# Mutations in an antibody Fv designed against beta-toxin Cl13

The target, beta-toxin Cl13: KEGYLVDYHTGCKYTCAKLGDNDYCVRECRLRYYQSAHGYCYAFACWCTHLYEQAVVWPLPNKRCKGK

The starting heavy and light variable domains: VH: QVQLVQSGAEVKKPGSSVKVSCKASGGIFSYLAISWVRQAPGQGLEWMGGIFQLLGLTNYAQKFQGRVTITADESTSTAYMELSSLRSEDTAVYYCARKIGERQEVLDIWGQGTMVTVSS VL: DIQMTQSPSTLSASVGDRVTITCRASRDISDYLAWYQQKPGKAPKLLIYLADFLQSGVPSRFSGSGSGTEFTLTISSLQPDDFATYYCQQFTPDTPATFGGGTKVEIK

Computed backbone of the complex, before any changes:
Amino acid sequence: KEGYLVDYHTGCKYTCAKLGDNDYCVRECRLRYYQSAHGYCYAFACWCTHLYEQAVVWPLPNKRCKGK
Amino acid sequence: QVQLVQSGAEVKKPGSSVKVSCKASGGIFSYLAISWVRQAPGQGLEWMGGIFQLLGLTNYAQKFQGRVTITADESTSTAYMELSSLRSEDTAVYYCARKIGERQEVLDIWGQGTMVTVSS
Amino acid sequence: DIQMTQSPSTLSASVGDRVTITCRASRDISDYLAWYQQKPGKAPKLLIYLADFLQSGVPSRFSGSGSGTEFTLTISSLQPDDFATYYCQQFTPDTPATFGGGTKVEIK
Repeated sequence: KEGYLVDYHTGCKYTCAKLGDNDYCVRECRLRYYQSAHGYCYAFACWCTHLYEQAVVWPLPNKRCKGK
Repeated sequence: QVQLVQSGAEVKKPGSSVKVSCKASGGIFSYLAISWVRQAPGQGLEWMGGIFQLLGLTNYAQKFQGRVTITADESTSTAYMELSSLRSEDTAVYYCARKIGERQEVLDIWGQGTMVTVSS
Repeated sequence: DIQMTQSPSTLSASVGDRVTITCRASRDISDYLAWYQQKPGKAPKLLIYLADFLQSGVPSRFSGSGSGTEFTLTISSLQPDDFATYYCQQFTPDTPATFGGGTKVEIK
């Protein structure tokens, strides 16, 4: 499974800039998800890969990102 | 901002049970993963188990398997830890804490702690 | 279970000193290590996760390093606010979380 890293409290994506932020997204994906998660900055937001099928990704079913 | 507020201190007799509450505010409760950690006086930290409401997952440390029950009530945004067959060695401060991740035990927000004293 | 051994158990230092605390795991835990600070009567506070990543709001004088079985927490210039007990904790996948025994940092 793949998907955008989502803030559970705001419903917003984790934003990033393309250069230099791939390490940030790898770290946040690995922190959020189990063992084999990886990630990178994709379209200015952190995209996580190698996720287990039940992993929670953007968009949340009951929370919209406000202010966007 | 997520906050965790725990129930007050308790004094219990050996052989009885205790149920500590952990009320969450400032977030969507079903997306919170809550762990329980205890600390005996003058001692270190000991993980007991946790619950992730969204995935319906509970897990327990082997040491506490069969004595601990961790539950949650979404309508009140409250997690519970119940420890049965209490012994004097169970005298400790009991903390609830939020996990940053879905399954990994990195605890970024902690409740204030609940002192449970087991005395004869 | 994975045993975590901290050293020293107690350490005395002066304001401005560089302080290093060591944590050793009984087996390879990759970078699945967190550091916590605890002051008397208070809950622990997360400082560092994934061995070297600083939690938001933690002063930059704190840093972590290591992987595998050996890890360090460093305070580059000890401040009065840093008087506390520090715990390492492993969170290796498919294992129960375990904490080190703690290191009490006392201001000399």

The site on the target combines a helical stretch from Tyr24 to Tyr33 with loop segments around Tyr8, Tyr34, Tyr52 to Val56, and Leu60 to Lys66. All structures and outcomes here are computed, and none has been tested in the laboratory. Residues are numbered sequentially along each chain, with the antibody's marked heavy or light. Each trial is compared with the parent sequence, the best design up to that point.

Trial 1. Histidine goes in place of heavy Arg103 in CDR-H3. The starting design has no reliable modelled position on the toxin, so the arginine has no known partners. Expected affinity is about the same. The variant is no easier to place, and the parent sequence stays.

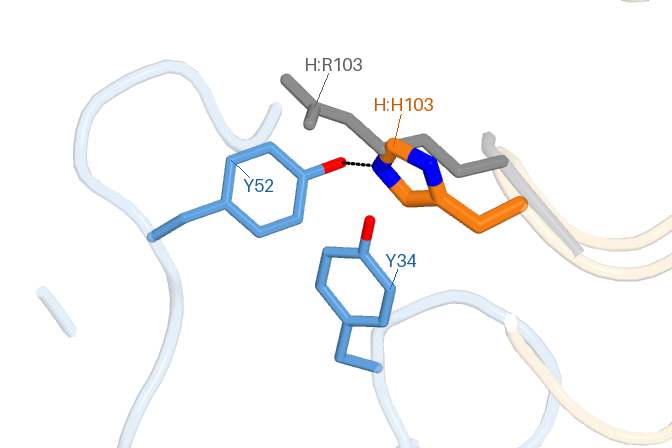
Histidine in place of heavy Arg103 with target Tyr34 and Tyr52; in close-ups the old side chain is gray, the new one orange and the target's residues blue. The close-ups each come from a single predicted structure, whose polar contacts are dashed; the text follows the consensus of the predictions, so the two can differ.

Trial 2. Aspartate in place of heavy Gly101 in CDR-H3 is paired with tyrosine in place of light Leu50 in CDR-L2. Neither old residue has assignable contacts. The pair is expected to reduce affinity and is dropped. With the binding mode still uncertain, there is no structural explanation.

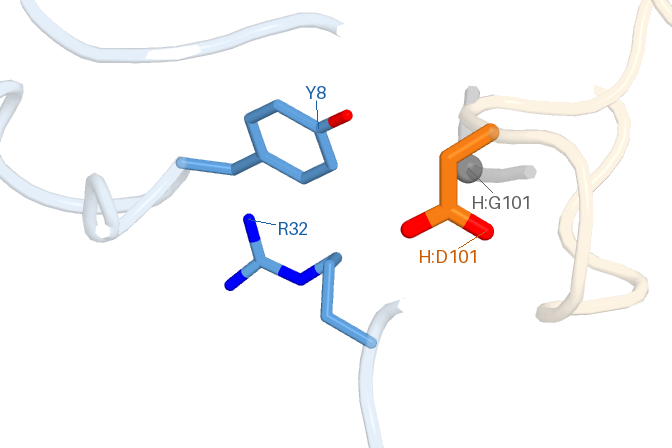
Aspartate in place of heavy Gly101 with target Tyr8 and Arg32, the old binder laid onto the new pose.

Trial 3. The mutations are tryptophan in place of heavy Gly101, leucine in place of heavy Glu102, and serine in place of light Tyr32 in CDR-L1. Their original contacts are likewise unknown. Affinity is expected to fall, so none is kept. No dependable complex emerges to show which is responsible.

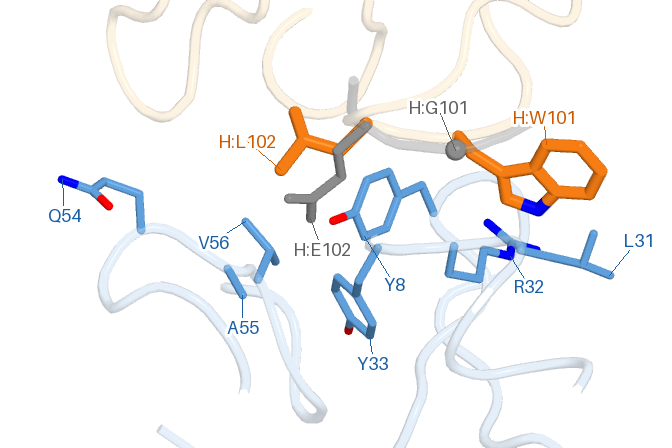
Leucine in place of heavy Glu102 and tryptophan in place of heavy Gly101, with target Tyr8, Leu31 to Tyr33 and Gln54 to Val56.

Trial 4. Asparagine goes in place of heavy Gln104 in CDR-H3, and valine in place of light Thr92 in CDR-L3, again with no established contacts. Together they are expected to enhance affinity, and the variant becomes the parent sequence. The antibody now has a defined position, with heavy Asn104 hydrogen bonding to the backbone of target Leu31 and light Val92 making no consistent contact. The shorter amide may suit that backbone, although an indirect effect of the valine cannot be excluded.

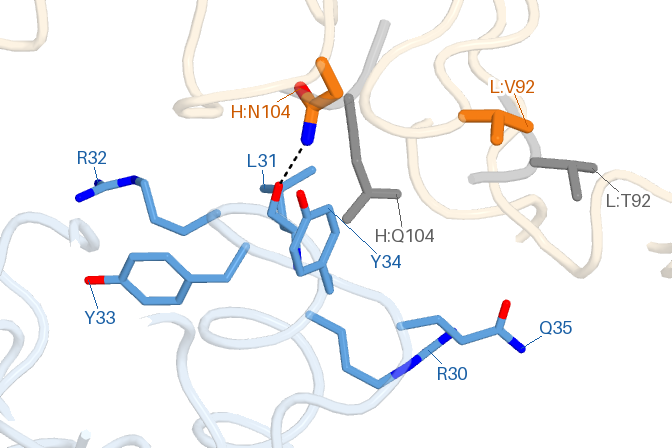
Asparagine in place of heavy Gln104 and valine in place of light Thr92, with target Arg30 to Gln35.

Trial 5. Leucine in place of heavy Glu102 is tried alone. The glutamate hydrogen bonds to target Tyr8, Tyr52 and the Val56 backbone, pairs backbone to backbone with Arg32, and lies against Arg32, Tyr33, Ala55 and Val56. The mutation is expected to reduce affinity sharply and is rejected. The complex loses its defined arrangement, probably because leucine cannot supply any of the side-chain hydrogen bonds.

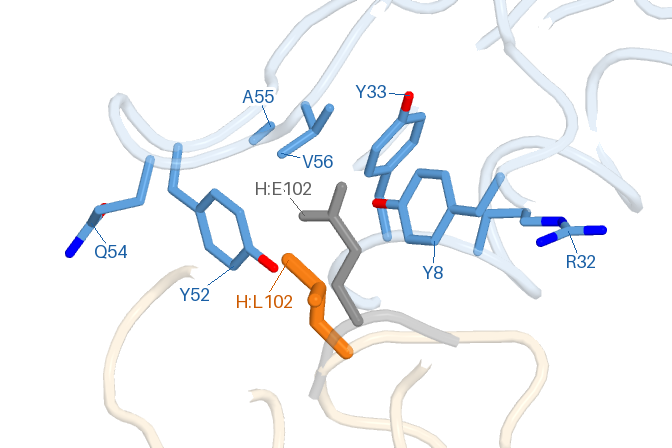
Leucine in place of heavy Glu102, with target Tyr8, Arg32, Tyr33, Tyr52 and Gln54 to Val56.

Trial 6. Tryptophan goes in place of light Tyr32, which rests on target Gln35 and hydrogen bonds to its backbone. This is expected to enhance affinity and is carried forward. The indole lies against target Arg30 and Tyr34, while the hydrogen bonds to Gln35 from light Tyr32 and light Ser30 both disappear. A broad ring against an arginine and a tyrosine seems to be worth more than those polar contacts.

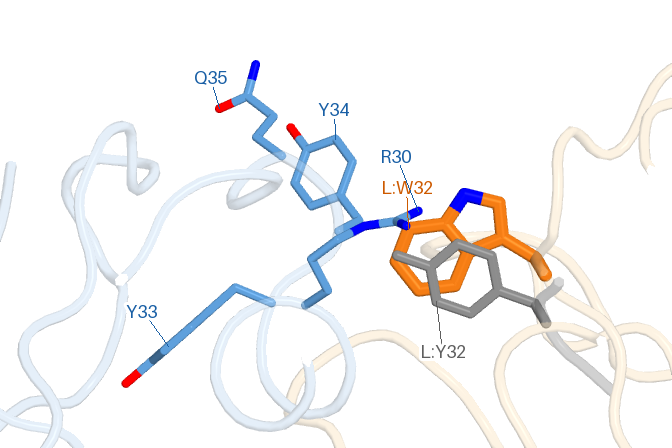
Tryptophan in place of light Tyr32, with target Arg30, Tyr33, Tyr34 and Gln35.

Trial 7. The heavy chain takes glutamine in place of Phe29 and lysine in place of Ser30 in CDR-H1, plus valine in place of Gly101. Heavy Phe29 has no lasting contact, Ser30 grazes target Lys63, and Gly101 just reaches target Leu31 and Arg32. A large reduction in affinity is expected, and the set is discarded. The variant cannot be placed reliably. Repulsion between the lysines or distortion of either loop could contribute, but the mutations are not separated.

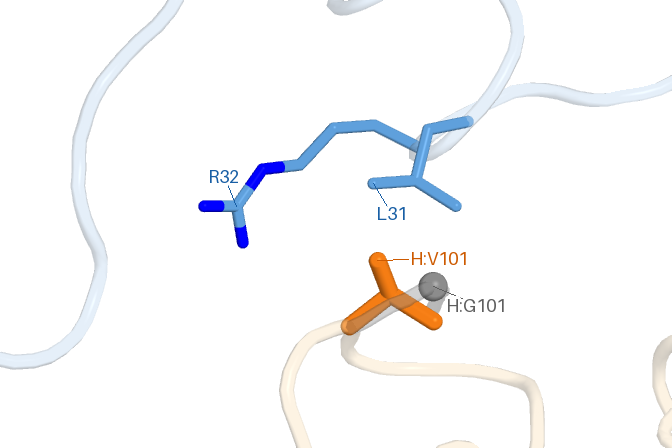
Valine in place of heavy Gly101, with target Leu31 and Arg32.

Trial 8. Isoleucine in place of heavy Phe29 joins threonine in place of light Tyr49, a framework residue, and leucine in place of light Phe53 in CDR-L2. Heavy Phe29 has no regular partner, light Tyr49 hydrogen bonds to target Glu28 and touches Leu31, and light Phe53 rests on target Arg27. The combination is expected to enhance affinity, and all three enter the parent sequence. Light Thr49 keeps the Leu31 contact without the hydrogen bond, light Leu53 stays on Arg27, and heavy Ile29 has no regular partner either. Light Pro93 gains contact with target Gln35. Smaller side chains may let the light chain seat better, though no single mutation can be credited.

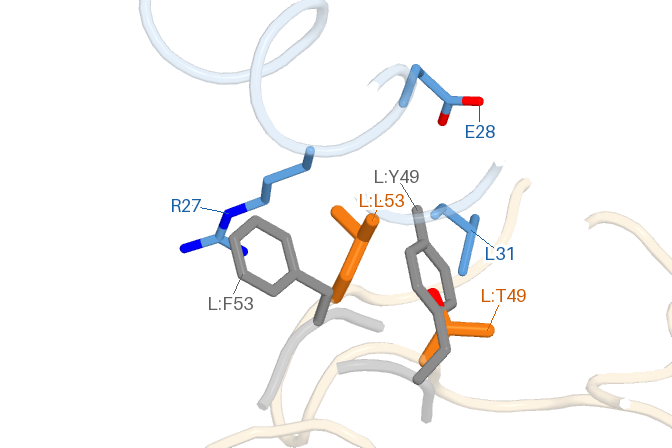
Threonine in place of light Tyr49 and leucine in place of light Phe53, with target Arg27, Glu28 and Leu31.

Trial 9. Alanine goes in place of light Pro93 in CDR-L3, which sits against target Tyr34 and Gln35. The change is expected to reduce affinity, so proline stays. Alanine reaches only Tyr34. The proline ring probably supplies extra contact surface and may also hold the loop in shape.

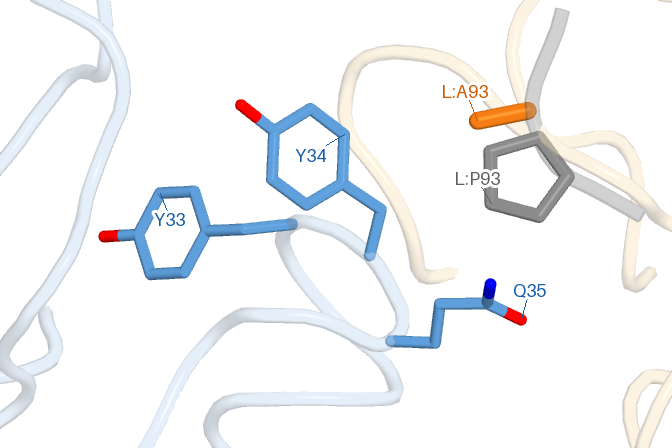
Alanine in place of light Pro93, with target Tyr33, Tyr34 and Gln35.

Trial 10. Next door, phenylalanine goes in place of light Asp94, which hydrogen bonds to target Tyr34. Little change in affinity is expected, and the parent sequence stands. The ring meets target Tyr34 and Tyr52, and heavy Leu54 picks up target Pro61, but heavy Arg103 loses its contact with Tyr34. The new packing appears to offset what is given up.

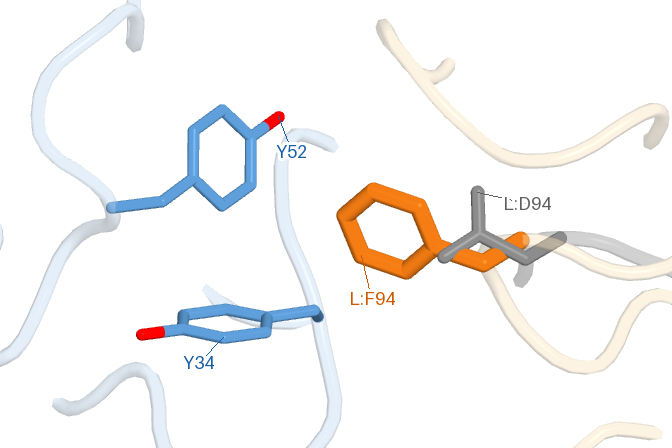
Phenylalanine in place of light Asp94, with target Tyr34 and Tyr52.

Trial 11. Aspartate goes in place of heavy Ile100 in CDR-H3. The isoleucine lies against target Leu31, and its backbone hydrogen bonds to target Arg32. Expected affinity falls steeply, and the mutation is dropped. No clear binding mode survives. Burying a carboxylate against leucine would cost it its water, which is a likely reason.

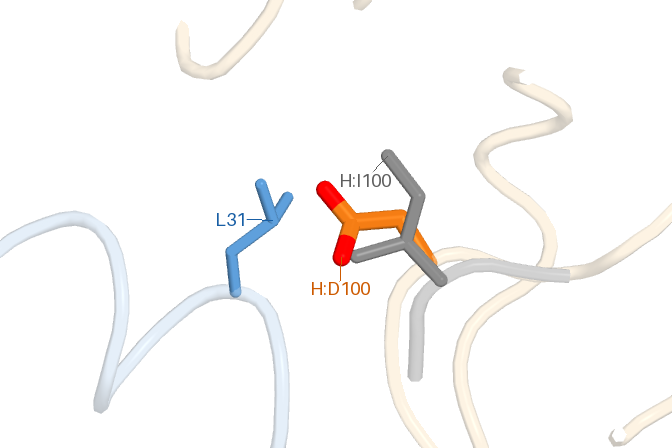
Aspartate in place of heavy Ile100 with target Leu31, the variant laid onto the earlier design's pose.

Trial 12. Glutamine goes in place of heavy Glu102, which retains the hydrogen bonds described in trial 5 and now lies against target Tyr8, Arg32, Tyr33 and Val56. This is expected to reduce affinity and is not kept. Glutamine preserves the hydrogen bonds but no longer rests against Arg32. Light Pro93 loses target Gln35, while heavy Arg98 gains packing and a hydrogen bond with target His9. The negative charge may matter beside Arg32, although no salt bridge is modelled.

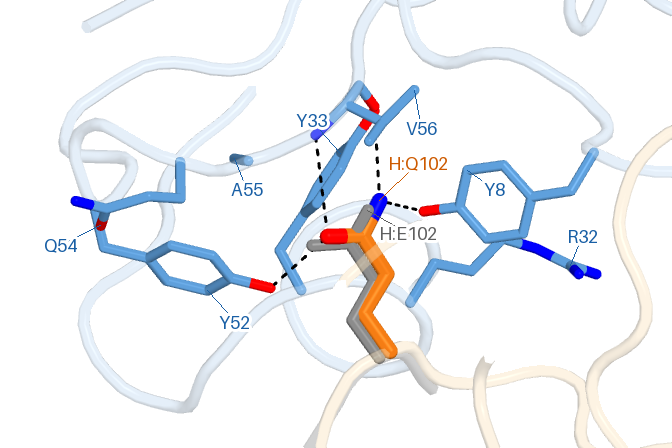
Glutamine in place of heavy Glu102, with target Tyr8, Arg32, Tyr33, Tyr52 and Gln54 to Val56.

Trial 13. Tryptophan in place of heavy Tyr31 in CDR-H1 comes with asparagine in place of light Asp31 in CDR-L1. The tyrosine lies on target Leu60 and Pro61, and the aspartate forms a salt bridge with target Arg30. Affinity is expected to decline, and both are left behind. The tryptophan touches target Tyr8 and Leu60, while the asparagine has no stable partner. Heavy Glu102 trades packing on target Tyr8 for Ala55, and light Pro93 loses target Gln35. Either the missing salt bridge or the bulkier ring could be responsible.

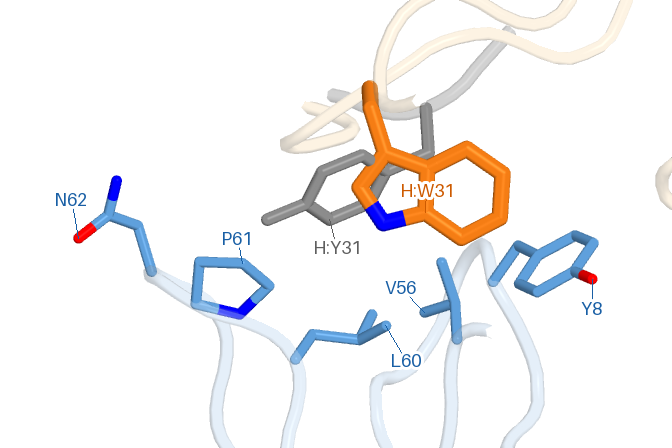
Tryptophan in place of heavy Tyr31, with target Tyr8, Val56, Leu60, Pro61 and Asn62.

Trial 14. Phenylalanine goes in place of heavy Glu102, the hydrogen-bond partner of target Tyr8, Tyr52 and the Val56 backbone. It is expected to reduce affinity greatly and is rejected. The ring contacts target Tyr8, Tyr33, Tyr52 and Ala55 and the backbone pairing with Arg32 remains, but the side-chain hydrogen bonds are gone. Heavy Ile100 gains packing on target Arg32, and light Pro93 loses target Gln35. The order of glutamate, then glutamine, then the two hydrophobic residues suggests that this pocket needs hydrogen bonds first and benefits further from charge.

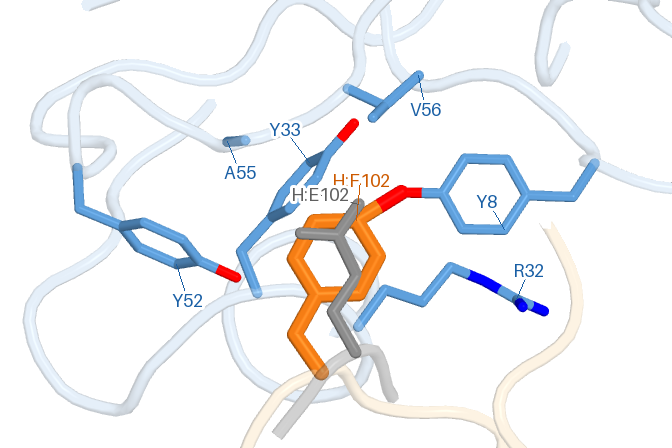
Phenylalanine in place of heavy Glu102, with target Tyr8, Arg32, Tyr33, Tyr52, Ala55 and Val56.

Trial 15. The light chain takes glutamate in place of Asp31, tyrosine in place of Thr49, and alanine in place of Pro93. The old residues provide, respectively, the salt bridge to target Arg30, contact with Leu31, and contact with Tyr34 and Gln35. A large loss of affinity is expected, so the parent sequence remains. The complex is no longer well defined. Alanine alone carries a smaller penalty in trial 9, which suggests that one or both of the other mutations add to it.

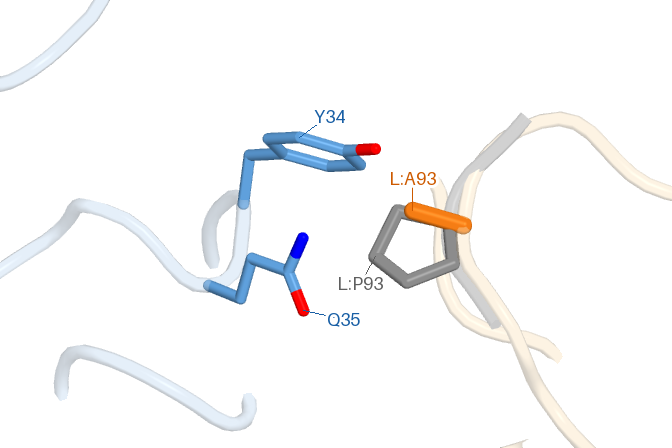
Alanine in place of light Pro93, with target Tyr34 and Gln35.

Trial 16. Tyrosine goes in place of light Leu53, which touches target Arg27. This mutation is expected to enhance affinity and joins the parent sequence. The tyrosine spans target Arg27 and Leu31 and hydrogen bonds to Glu28, while heavy Leu54 gains contact with target Pro61. A ring with a hydroxyl seems well matched to this partly greasy, partly charged helix face, and it restores a Glu28 bond like the one lost in trial 8.

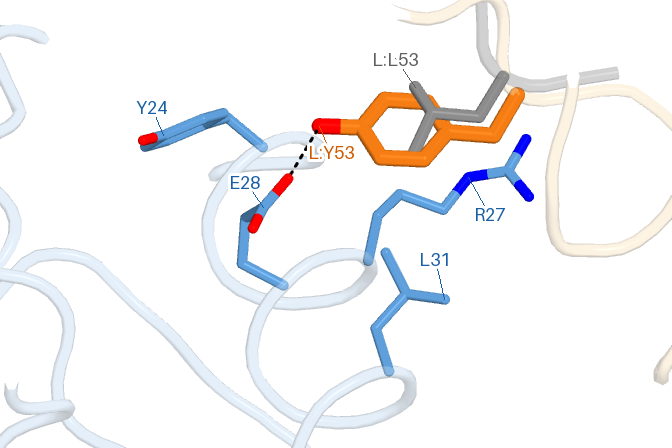
Tyrosine in place of light Leu53, with target Tyr24, Arg27, Glu28 and Leu31.

Trial 17. Tyrosine goes in place of both light Trp32 and light Thr49, as in the starting design. The tryptophan now covers target Arg30, Tyr34 and Gln35, and the threonine touches target Leu31. The pair is expected to reduce affinity markedly and is not adopted. Light Tyr32 touches only Gln35, bonding to its backbone. Light Tyr49 contacts Leu31 and bonds to Glu28, while light Tyr53 loses both, and heavy Phe52 loses target Val56. The tyrosines at light 49 and 53 appear to compete for one patch, and losing the indole probably adds to the cost.

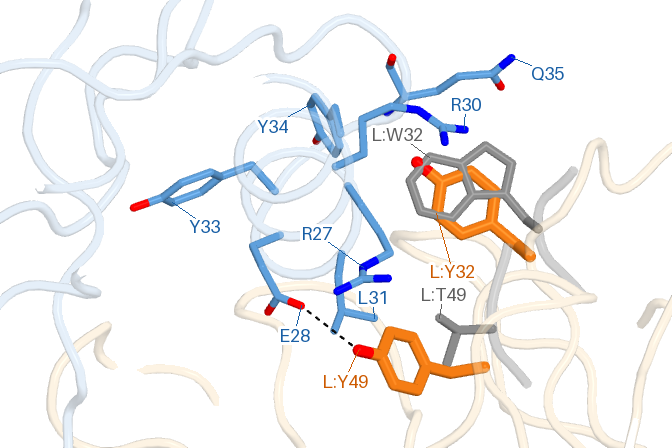
Tyrosine in place of light Trp32 and light Thr49, with target Arg27, Glu28, Arg30, Leu31 and Tyr33 to Gln35.

The best design is that of trial 16, with a confidently modelled interface and far higher expected affinity than the start. It carries heavy Ile29 and Asn104 and light Trp32, Thr49, Val92 and Tyr53.

Its sequences: VH: QVQLVQSGAEVKKPGSSVKVSCKASGGIISYLAISWVRQAPGQGLEWMGGIFQLLGLTNYAQKFQGRVTITADESTSTAYMELSSLRSEDTAVYYCARKIGERNEVLDIWGQGTMVTVSS VL: DIQMTQSPSTLSASVGDRVTITCRASRDISDWLAWYQQKPGKAPKLLITLADYLQSGVPSRFSGSGSGTEFTLTISSLQPDDFATYYCQQFVPDTPATFGGGTKVEIK

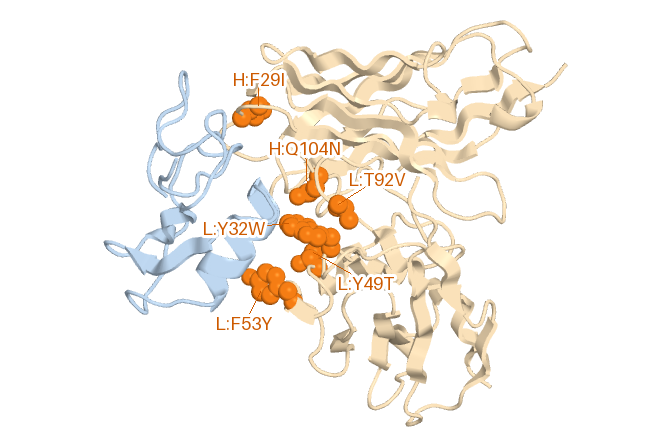
The whole final complex, with the target pale blue, the binder pale orange and side chains that differ from the start as orange spheres.

The predictions favor an interface built around CDR-H3. Heavy 102 is best as glutamate, bonding to target Tyr8, Tyr52 and the Val56 backbone. Heavy Ile100 provides hydrophobic cover for target Leu31, and heavy Asn104, selected only together with light Val92, bonds to that leucine's backbone. In the final model CDR-H1 also contacts target Tyr8, His9 and Leu60 to Lys63, and hydrophobic CDR-H2 residues cover Val56, though these contacts are little tested.

On the light chain, the predictions favor tryptophan at 32 against target Arg30 and Tyr34, proline at 93 against Tyr34 and Gln35, and tyrosine at 53 across Arg27, Glu28 and Leu31. Small Thr49 appears to leave that tyrosine room. Light Asp31 and Asp52 form salt bridges with target Arg30 and Arg27, although neither is tested alone, and light 94 accepts aspartate or phenylalanine. The predictions argue against an uncharged or, worse, hydrophobic residue at heavy 102, aspartate at heavy 100, and alanine at light 93. With less certainty, since these changes come only in combinations, they also disfavor replacing heavy Gly101 or light Asp31, or placing tyrosine at light 49 beside Tyr53.